User: The target is small ribosomal subunit protein bS6: MFDDIPCAIIPESFKSTIVFREDTSIAVKEKQTKAVTELLASRVEPVRNYELVIIFRPELTKEKVDAGVEHVTKTVKERGGNITSVEPWGKRKLAYPIKHQAEGIYNLIKFTAGSQVTKKLNADLRISEDVLRHLIVKIED

The starting design is an 80-residue minibinder: GLEAEVMAELHARFSPARLTRYVRRNYGRFRRAMARADVDVDEIFRPGGARTDDERVRILGEYAFLKMLEIIRRERLAAQ

Predicted complex (target, then binder):
Amino acid sequence: MFDDIPCAIIPESFKSTIVFREDTSIAVKEKQTKAVTELLASRVEPVRNYELVIIFRPELTKEKVDAGVEHVTKTVKERGGNITSVEPWGKRKLAYPIKHQAEGIYNLIKFTAGSQVTKKLNADLRISEDVLRHLIVKIED
Amino acid sequence: GLEAEVMAELHARFSPARLTRYVRRNYGRFRRAMARADVDVDEIFRPGGARTDDERVRILGEYAFLKMLEIIRRERLAAQ
């Protein structure tokens, strides 16, 4: 069933990642219960690994893109997080058109932070006119 | 470069229509994976919100496409 779209490009790790998430959800629920208990005792949010994909409007100058990335990195650092990497991917075709754009300027930012930081980033990026789409993904180890 | 080659292969293989079909056939798995990973999932999938089911499928498709690109890029860089 999951192989109805045969494609040598689809990595086996991608298929396995989707399927194996159900097996790890039980262990994650146990960790999450313990983490909530510890959070209440310490008043400290757990720090997690995140990846943020930002797709900027294709007409933005490098200076405006850099400013947008800097806003994100500054927000993370000011709120006790750490930047793991910033990977500019450049202008690329979109999988689907967004706001009548066929291209966007992609940036991948990897960081560690508490959930209050990701909530702030989501709110800031949602209202930004320079950003076509953003997605924050929690990375489990 | 490598990124351009990977992007061209993905676009040749996954037209918007094919990507949509792939996401629809695997909708529950994609939604669950995104809910565990994306802290803003309630805003995207909120009942009674402005987003249609077609828009939600498209968002999942964008996510799947980006993850496929990331994985393939990493694998090809590691092989160099």

Where do they meet?

Reply: The binder's helices lie against a sheet bearing target Val53, Trp89, Leu135 and Val137, bordered by charged side chains. They also reach the target's Tyr96 loop and its N-terminal region around Ile9 and Phe14. Every structure and outcome here is computed, and none comes from measurement.

User: Binder Arg29, in helix 2, rests against target Ile18. Is the R29L variant predicted to be a stronger binder?

Reply: No, it is predicted to be weaker, so the start remains the working design. The variant has no reliable placement on the target, so contacts cannot explain the loss.

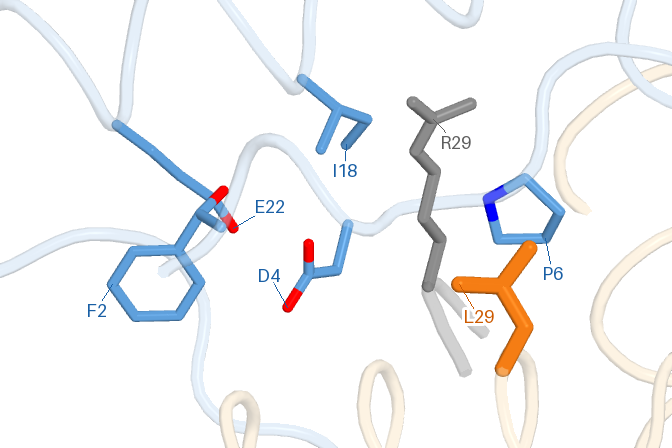
R29L near target Pro6, Ile18 and Glu22, with the old side chain gray, the new one orange and target residues blue. The close-ups each come from a single predicted structure, whose polar contacts are dashed; the text follows the consensus of the predictions, so the two can differ.

User: Binder Glu70, in helix 4, sits near target Glu51. Would the E70L variant be expected to bind less well than the working design?

Reply: No, far better binding is predicted. Leu70 settles against target Val53 and Val137. Elsewhere, binder Glu3 gains a salt bridge to target Arg92, while binder Ala37 loses a backbone hydrogen bond to target Lys138. Leucine probably both removes repulsion between two acids and covers a hydrophobic patch. E70L joins the working design.

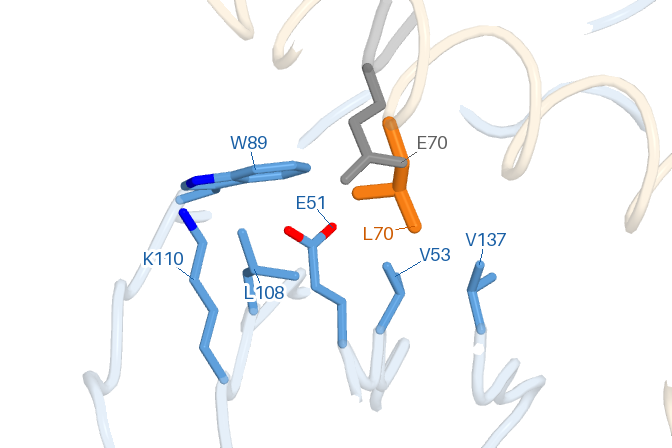
E70L with target Glu51, Val53 and Val137.

User: Next door, binder Ile71 touches target Pro11 and Phe14. Would I71K be expected to raise or lower binding?

Reply: Neither; predicted binding is about the same. Lys71 finds no lasting partner, and binder Tyr22 and Phe30 also lose contact with target Phe14, which suggests that this packing is dispensable. Ile71 stays.

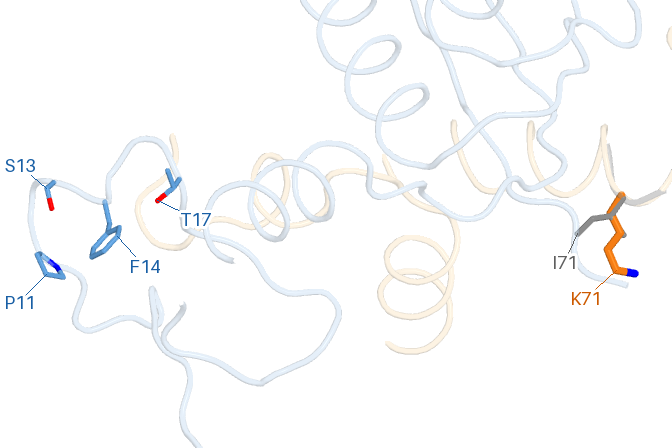
I71K with target Pro11, Ser13 and Phe14.

User: Binder Thr20, in helix 2, hydrogen-bonds to target Tyr96 through both backbone and side chain. What consequence does T20I have?

Reply: Predicted binding becomes much weaker. Ile20 has no stable hold on the target, and binder Arg25 loses its salt bridge to target Asp4, although binder Arg58 gains a backbone hydrogen bond to target Tyr96. Isoleucine lacks threonine's hydroxyl, and its extra bulk may disrupt the backbone bond too. Thr20 stays.

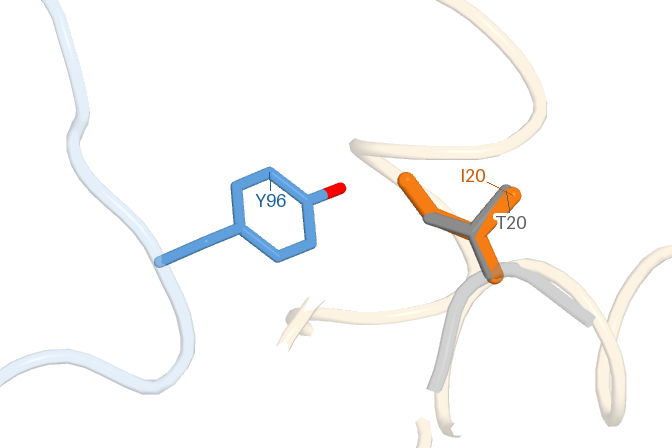
T20I with target Tyr96.

User: Binder Lys67, in helix 4, lies against target Phe14. Does K67F improve predicted binding, or is it a liability?

Reply: It improves predicted binding. The binder shifts, bringing Phe67 against target Ile9, Leu135 and Val137, while binder Glu9 and Leu10 meet target Phe14. An aromatic ring plausibly suits these nonpolar neighbors better than a charged lysine. K67F is carried forward.

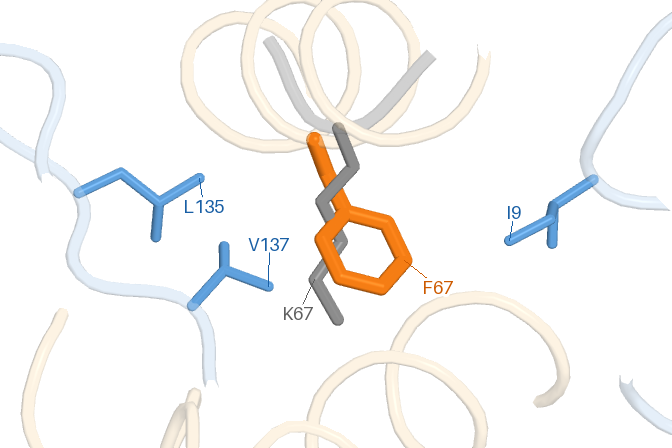
K67F with target Ile9, Leu135 and Val137, the old binder overlaid on the new pose.

User: Binder Arg73, in helix 4, forms a salt bridge with target Glu87, touches target Trp89 and sits near target Lys110. If we make R73L, do we lose modelled affinity?

Reply: No, predicted affinity is kept. Leu73 retains only the tryptophan contact. Losing the salt bridge may be offset by relieving repulsion from the lysine. Arg73 stays.

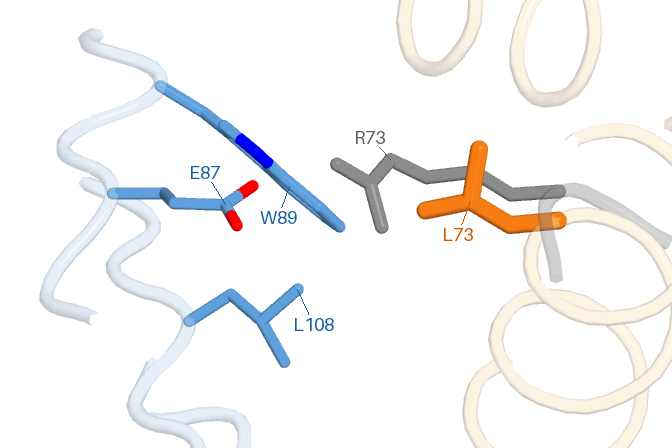
R73L with target Glu87, Trp89 and Leu108.

User: Binder Glu9, in helix 1, touches target Phe14, and binder Leu19, in helix 2, touches target Tyr96. Is the design with E9A and L19F expected to be a stronger binder?

Reply: No, it is predicted to bind about as well. Ala9 and Phe19 keep the same partners. Binder Arg74 gains a salt bridge to target Glu51, while binder Ile71 and Ile72 lose some packing, perhaps an even trade. Neither substitution is kept.

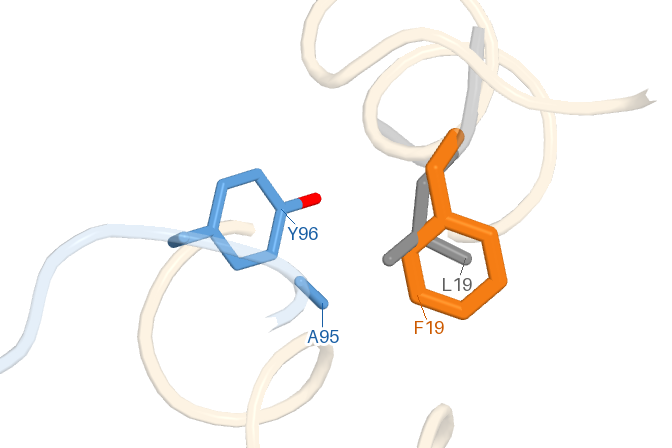
L19F with target Ala95 and Tyr96.

User: E9K reverses the charge of that glutamate beside target Phe14. Is weaker binding predicted?

Reply: No, comparable binding is expected. Lys9 still touches the ring, as glutamate and alanine do, so charge seems to matter little here. Glu9 stays.

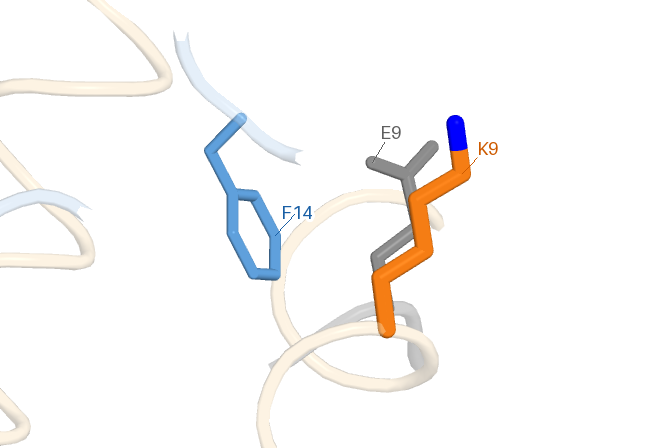
E9K with target Phe14.

User: In binder helix 3, Pro47 only grazes target Arg126, and binder Gly48 has no regular partner. Would P47S with G48N be expected to raise or lower binding?

Reply: Raise it, according to the predictions. Ser47 and binder Glu43 now rest against target Arg126, and Asn48 hydrogen-bonds to target Arg133. Small polar side chains may suit this charged edge, though neither substitution can be credited alone. Both enter the working design.

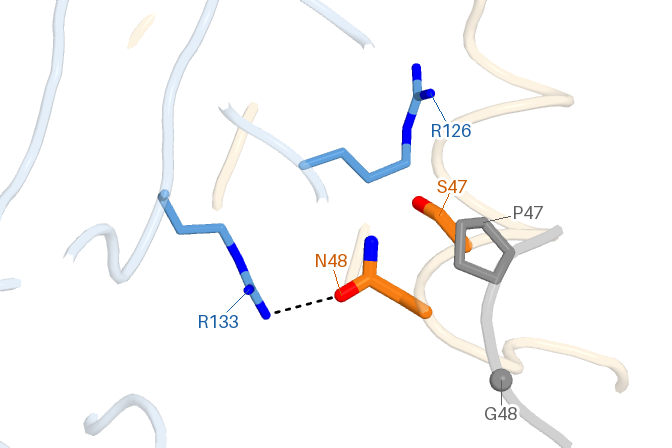
P47S and G48N with target Arg126 and Arg133.

User: Binder Arg56, in helix 4, makes no sustained contact with the target. What does R56K do to predicted binding?

Reply: Essentially nothing, as modelled. Lys56 also stays clear of the target and preserves the charge, which probably explains the indifference. Arg56 remains.

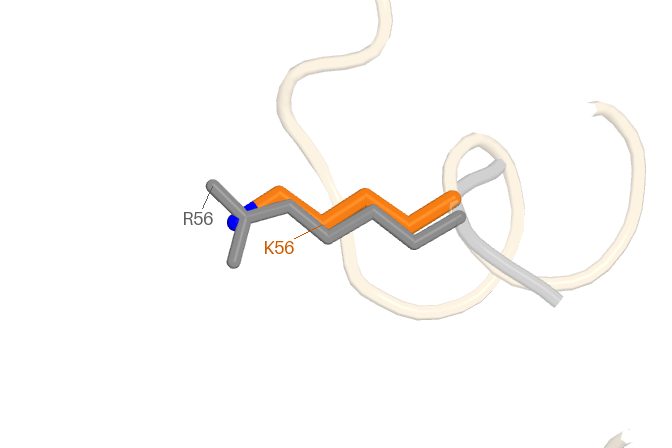
R56K, with no target residue near enough to draw.

User: Back at binder Arg73, beside target Glu87, Trp89 and Lys110, is R73K an improvement or a liability?

Reply: Neither; it is predicted to be neutral. Lys73 reproduces the salt bridge, the packing and the nearby like charge, so either basic residue seems to serve. Arg73 is retained.

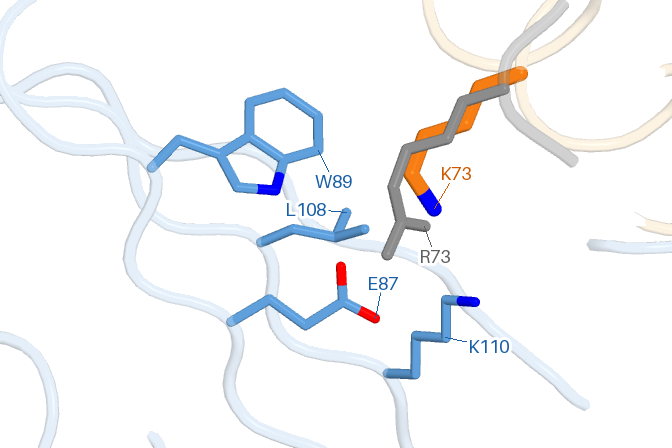
R73K with target Glu87, Trp89 and Lys110.

User: Binder Arg18, early in helix 2, has no consistent target partner. If we make R18P, do we lose predicted affinity?

Reply: No, computed affinity holds, and Pro18 is likewise unengaged. Proline often breaks helices but is easier to accommodate in a first turn, which may apply here. Arg18 stays.

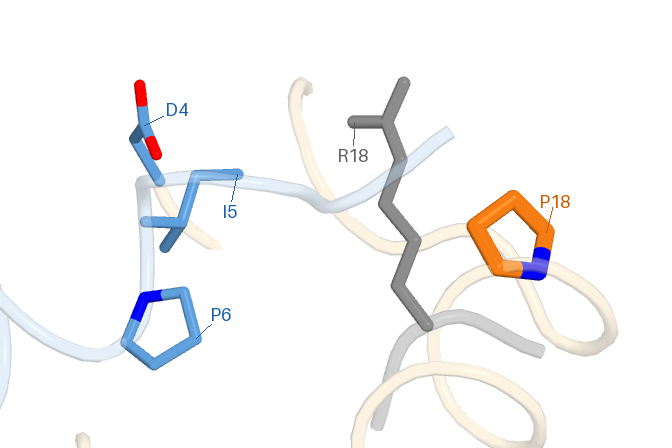
R18P near target Asp4, Ile5 and Pro6.

User: Binder Tyr22, also in helix 2, now lacks a stable target contact. Is the Y22F variant a stronger binder, as modelled?

Reply: No, it is expected to bind about as well. Without the hydroxyl, the ring meets target Ile10, apparently too minor a contact to matter. Tyr22 stays.

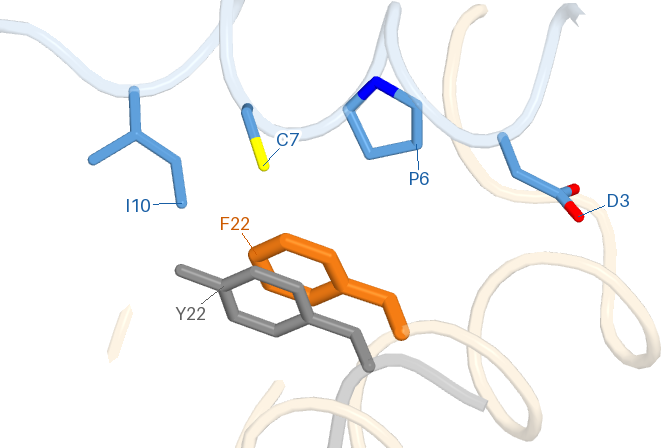
Y22F with target Pro6, Cys7 and Ile10.

User: Binder Pro16, at the start of helix 2, leans on target Tyr96. Would the P16Q variant be expected to bind less well?

Reply: No, similar binding is predicted. Gln16 leans on the same tyrosine, so the contact does not appear to need proline's ring. The working design is unchanged.

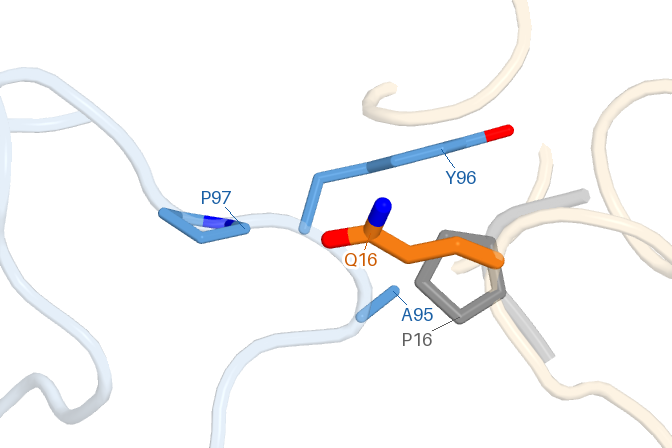
P16Q with target Ala95, Tyr96 and Pro97.

User: Binder Ile72, in helix 4, touches target Phe14. Would I72V be expected to raise or lower binding?

Reply: Neither; binding is predicted to stay level. Val72 reaches target Ile10 as well as Phe14, so a smaller hydrophobic residue seems sufficient. Ile72 is retained.

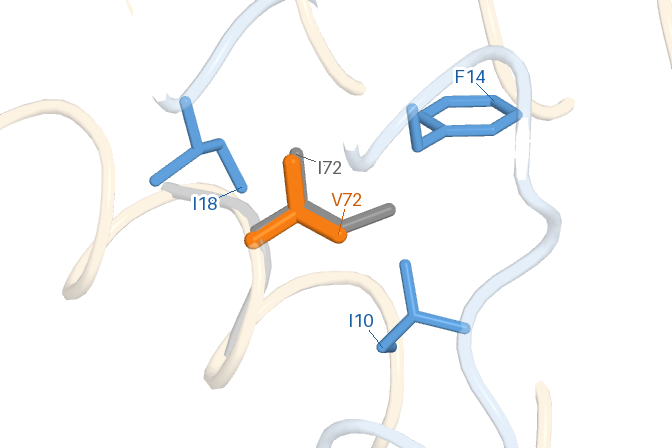
I72V with target Ile10, Phe14 and Ile18.

User: Binder Arg21, in helix 2, lies against target Phe2. What consequence does R21M have?

Reply: None of note for predicted binding. Met21 lets go of the target, while binder Ala33 picks up target Ile5. These N-terminal contacts may be minor or interchangeable. Arg21 stays.

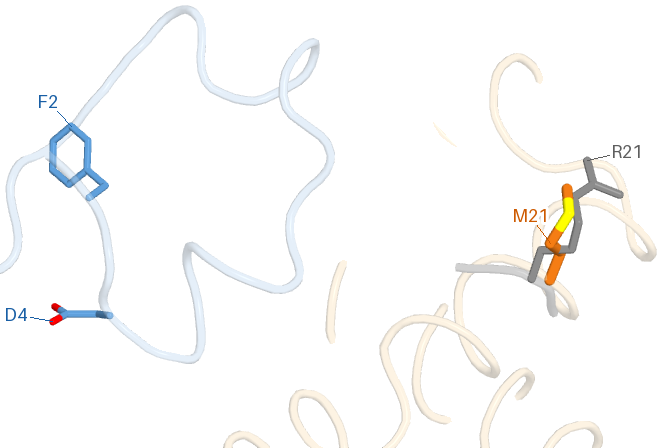
R21M near target Phe2 and Asp4.

User: Binder Leu66, in helix 4, sits on target Val53, Ile55 and Leu135, and binder Ile72 on target Phe14. Does L66I with I72M improve predicted binding, or is it a liability?

Reply: Neither; the pair is computed to be neutral. Ile66 keeps leucine's partners, and Met72 switches to target Ile9. Preserving size and hydrophobicity at position 66 probably preserves the fit. Neither is adopted.

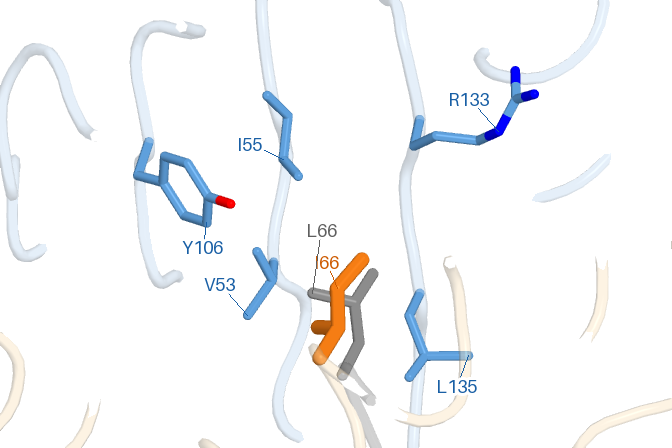
L66I with target Val53, Ile55 and Leu135.

User: Binder Met7, in helix 1, touches target Arg92 and Tyr106, while binder Leu66 covers that same patch. If we make M7E and L66F, do we lose computed affinity?

Reply: Yes, predicted affinity falls. Glu7 adds a salt bridge to target Arg92 but leaves Tyr106. Phe66 keeps target Ile55 but exchanges Val53 and Leu135 for Ile98, Tyr106 and Arg133. The ring may be too bulky for the patch, or methionine's packing may be missed; the effects cannot be separated. Both substitutions are dropped.

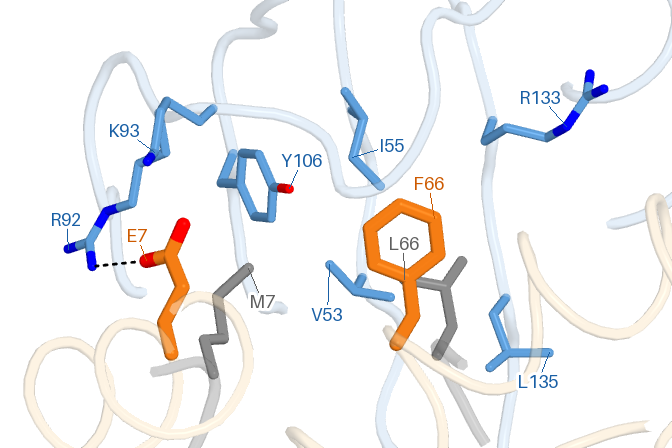
L66F and M7E with target Val53, Ile55, Arg92, Tyr106 and Leu135.

User: Binder Glu62, in helix 4, touches target Tyr96 and Ile98 and forms a salt bridge with target Arg133. Binder Ile72 still meets target Phe14. Is the design with E62D and I72L expected to be a stronger binder?

Reply: No, it is predicted to bind about as well. The shorter Asp62 loses target Ile98 but keeps the tyrosine and the salt bridge, which may be what counts. Leu72 has no persistent contact, again suggesting a tolerant position. Neither is kept.

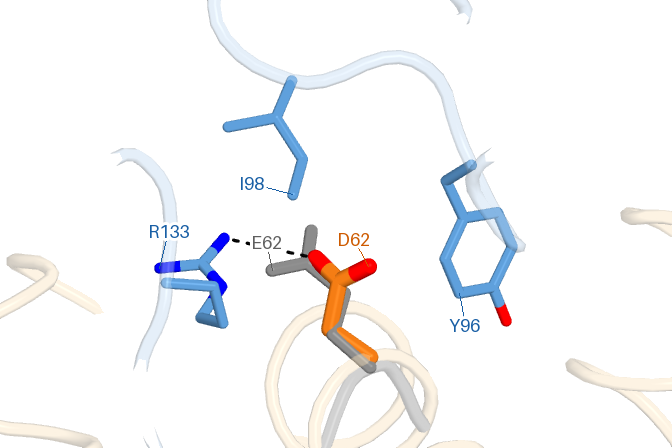
E62D with target Tyr96, Ile98 and Arg133.

User: Which design is best overall?

Reply: The one carrying P47S, G48N, K67F and E70L, predicted to bind far better than the start, with a confidently modelled interface: GLEAEVMAELHARFSPARLTRYVRRNYGRFRRAMARADVDVDEIFRSNGARTDDERVRILGEYAFLFMLLIIRRERLAAQ

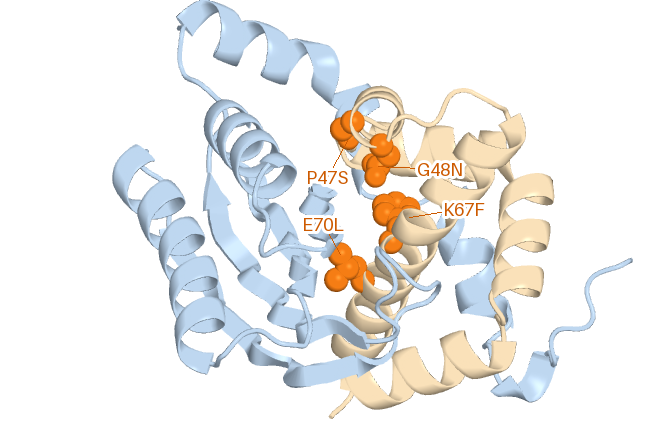
The final complex, with the target pale blue, the binder pale orange and side chains that differ from the start as orange spheres.

User: What does this target want from a binder?

Reply: The predictions favor a hydrophobic face on helix 4 over target Val53, Ile55, Leu135 and Val137: leucine at binder position 70, phenylalanine at 67, and leucine or isoleucine at 66.

Around it they favor polar partners: binder Thr20 for target Tyr96, and binder Ser47 with Asn48 for target Arg126 and Arg133. Either acid at binder position 62 keeps the salt bridge to target Arg133. Binder positions 9, 16, 18, 19, 21, 22, 56 and 71 to 73 tolerate the substitutions tried, without predicted gain.

They disfavor binder Glu70 beside target Glu51, lysine in place of binder Phe67, and isoleucine in place of the hydrogen-bonding Thr20. R29L and the pairing of M7E with L66F are also predicted liabilities, for less certain reasons.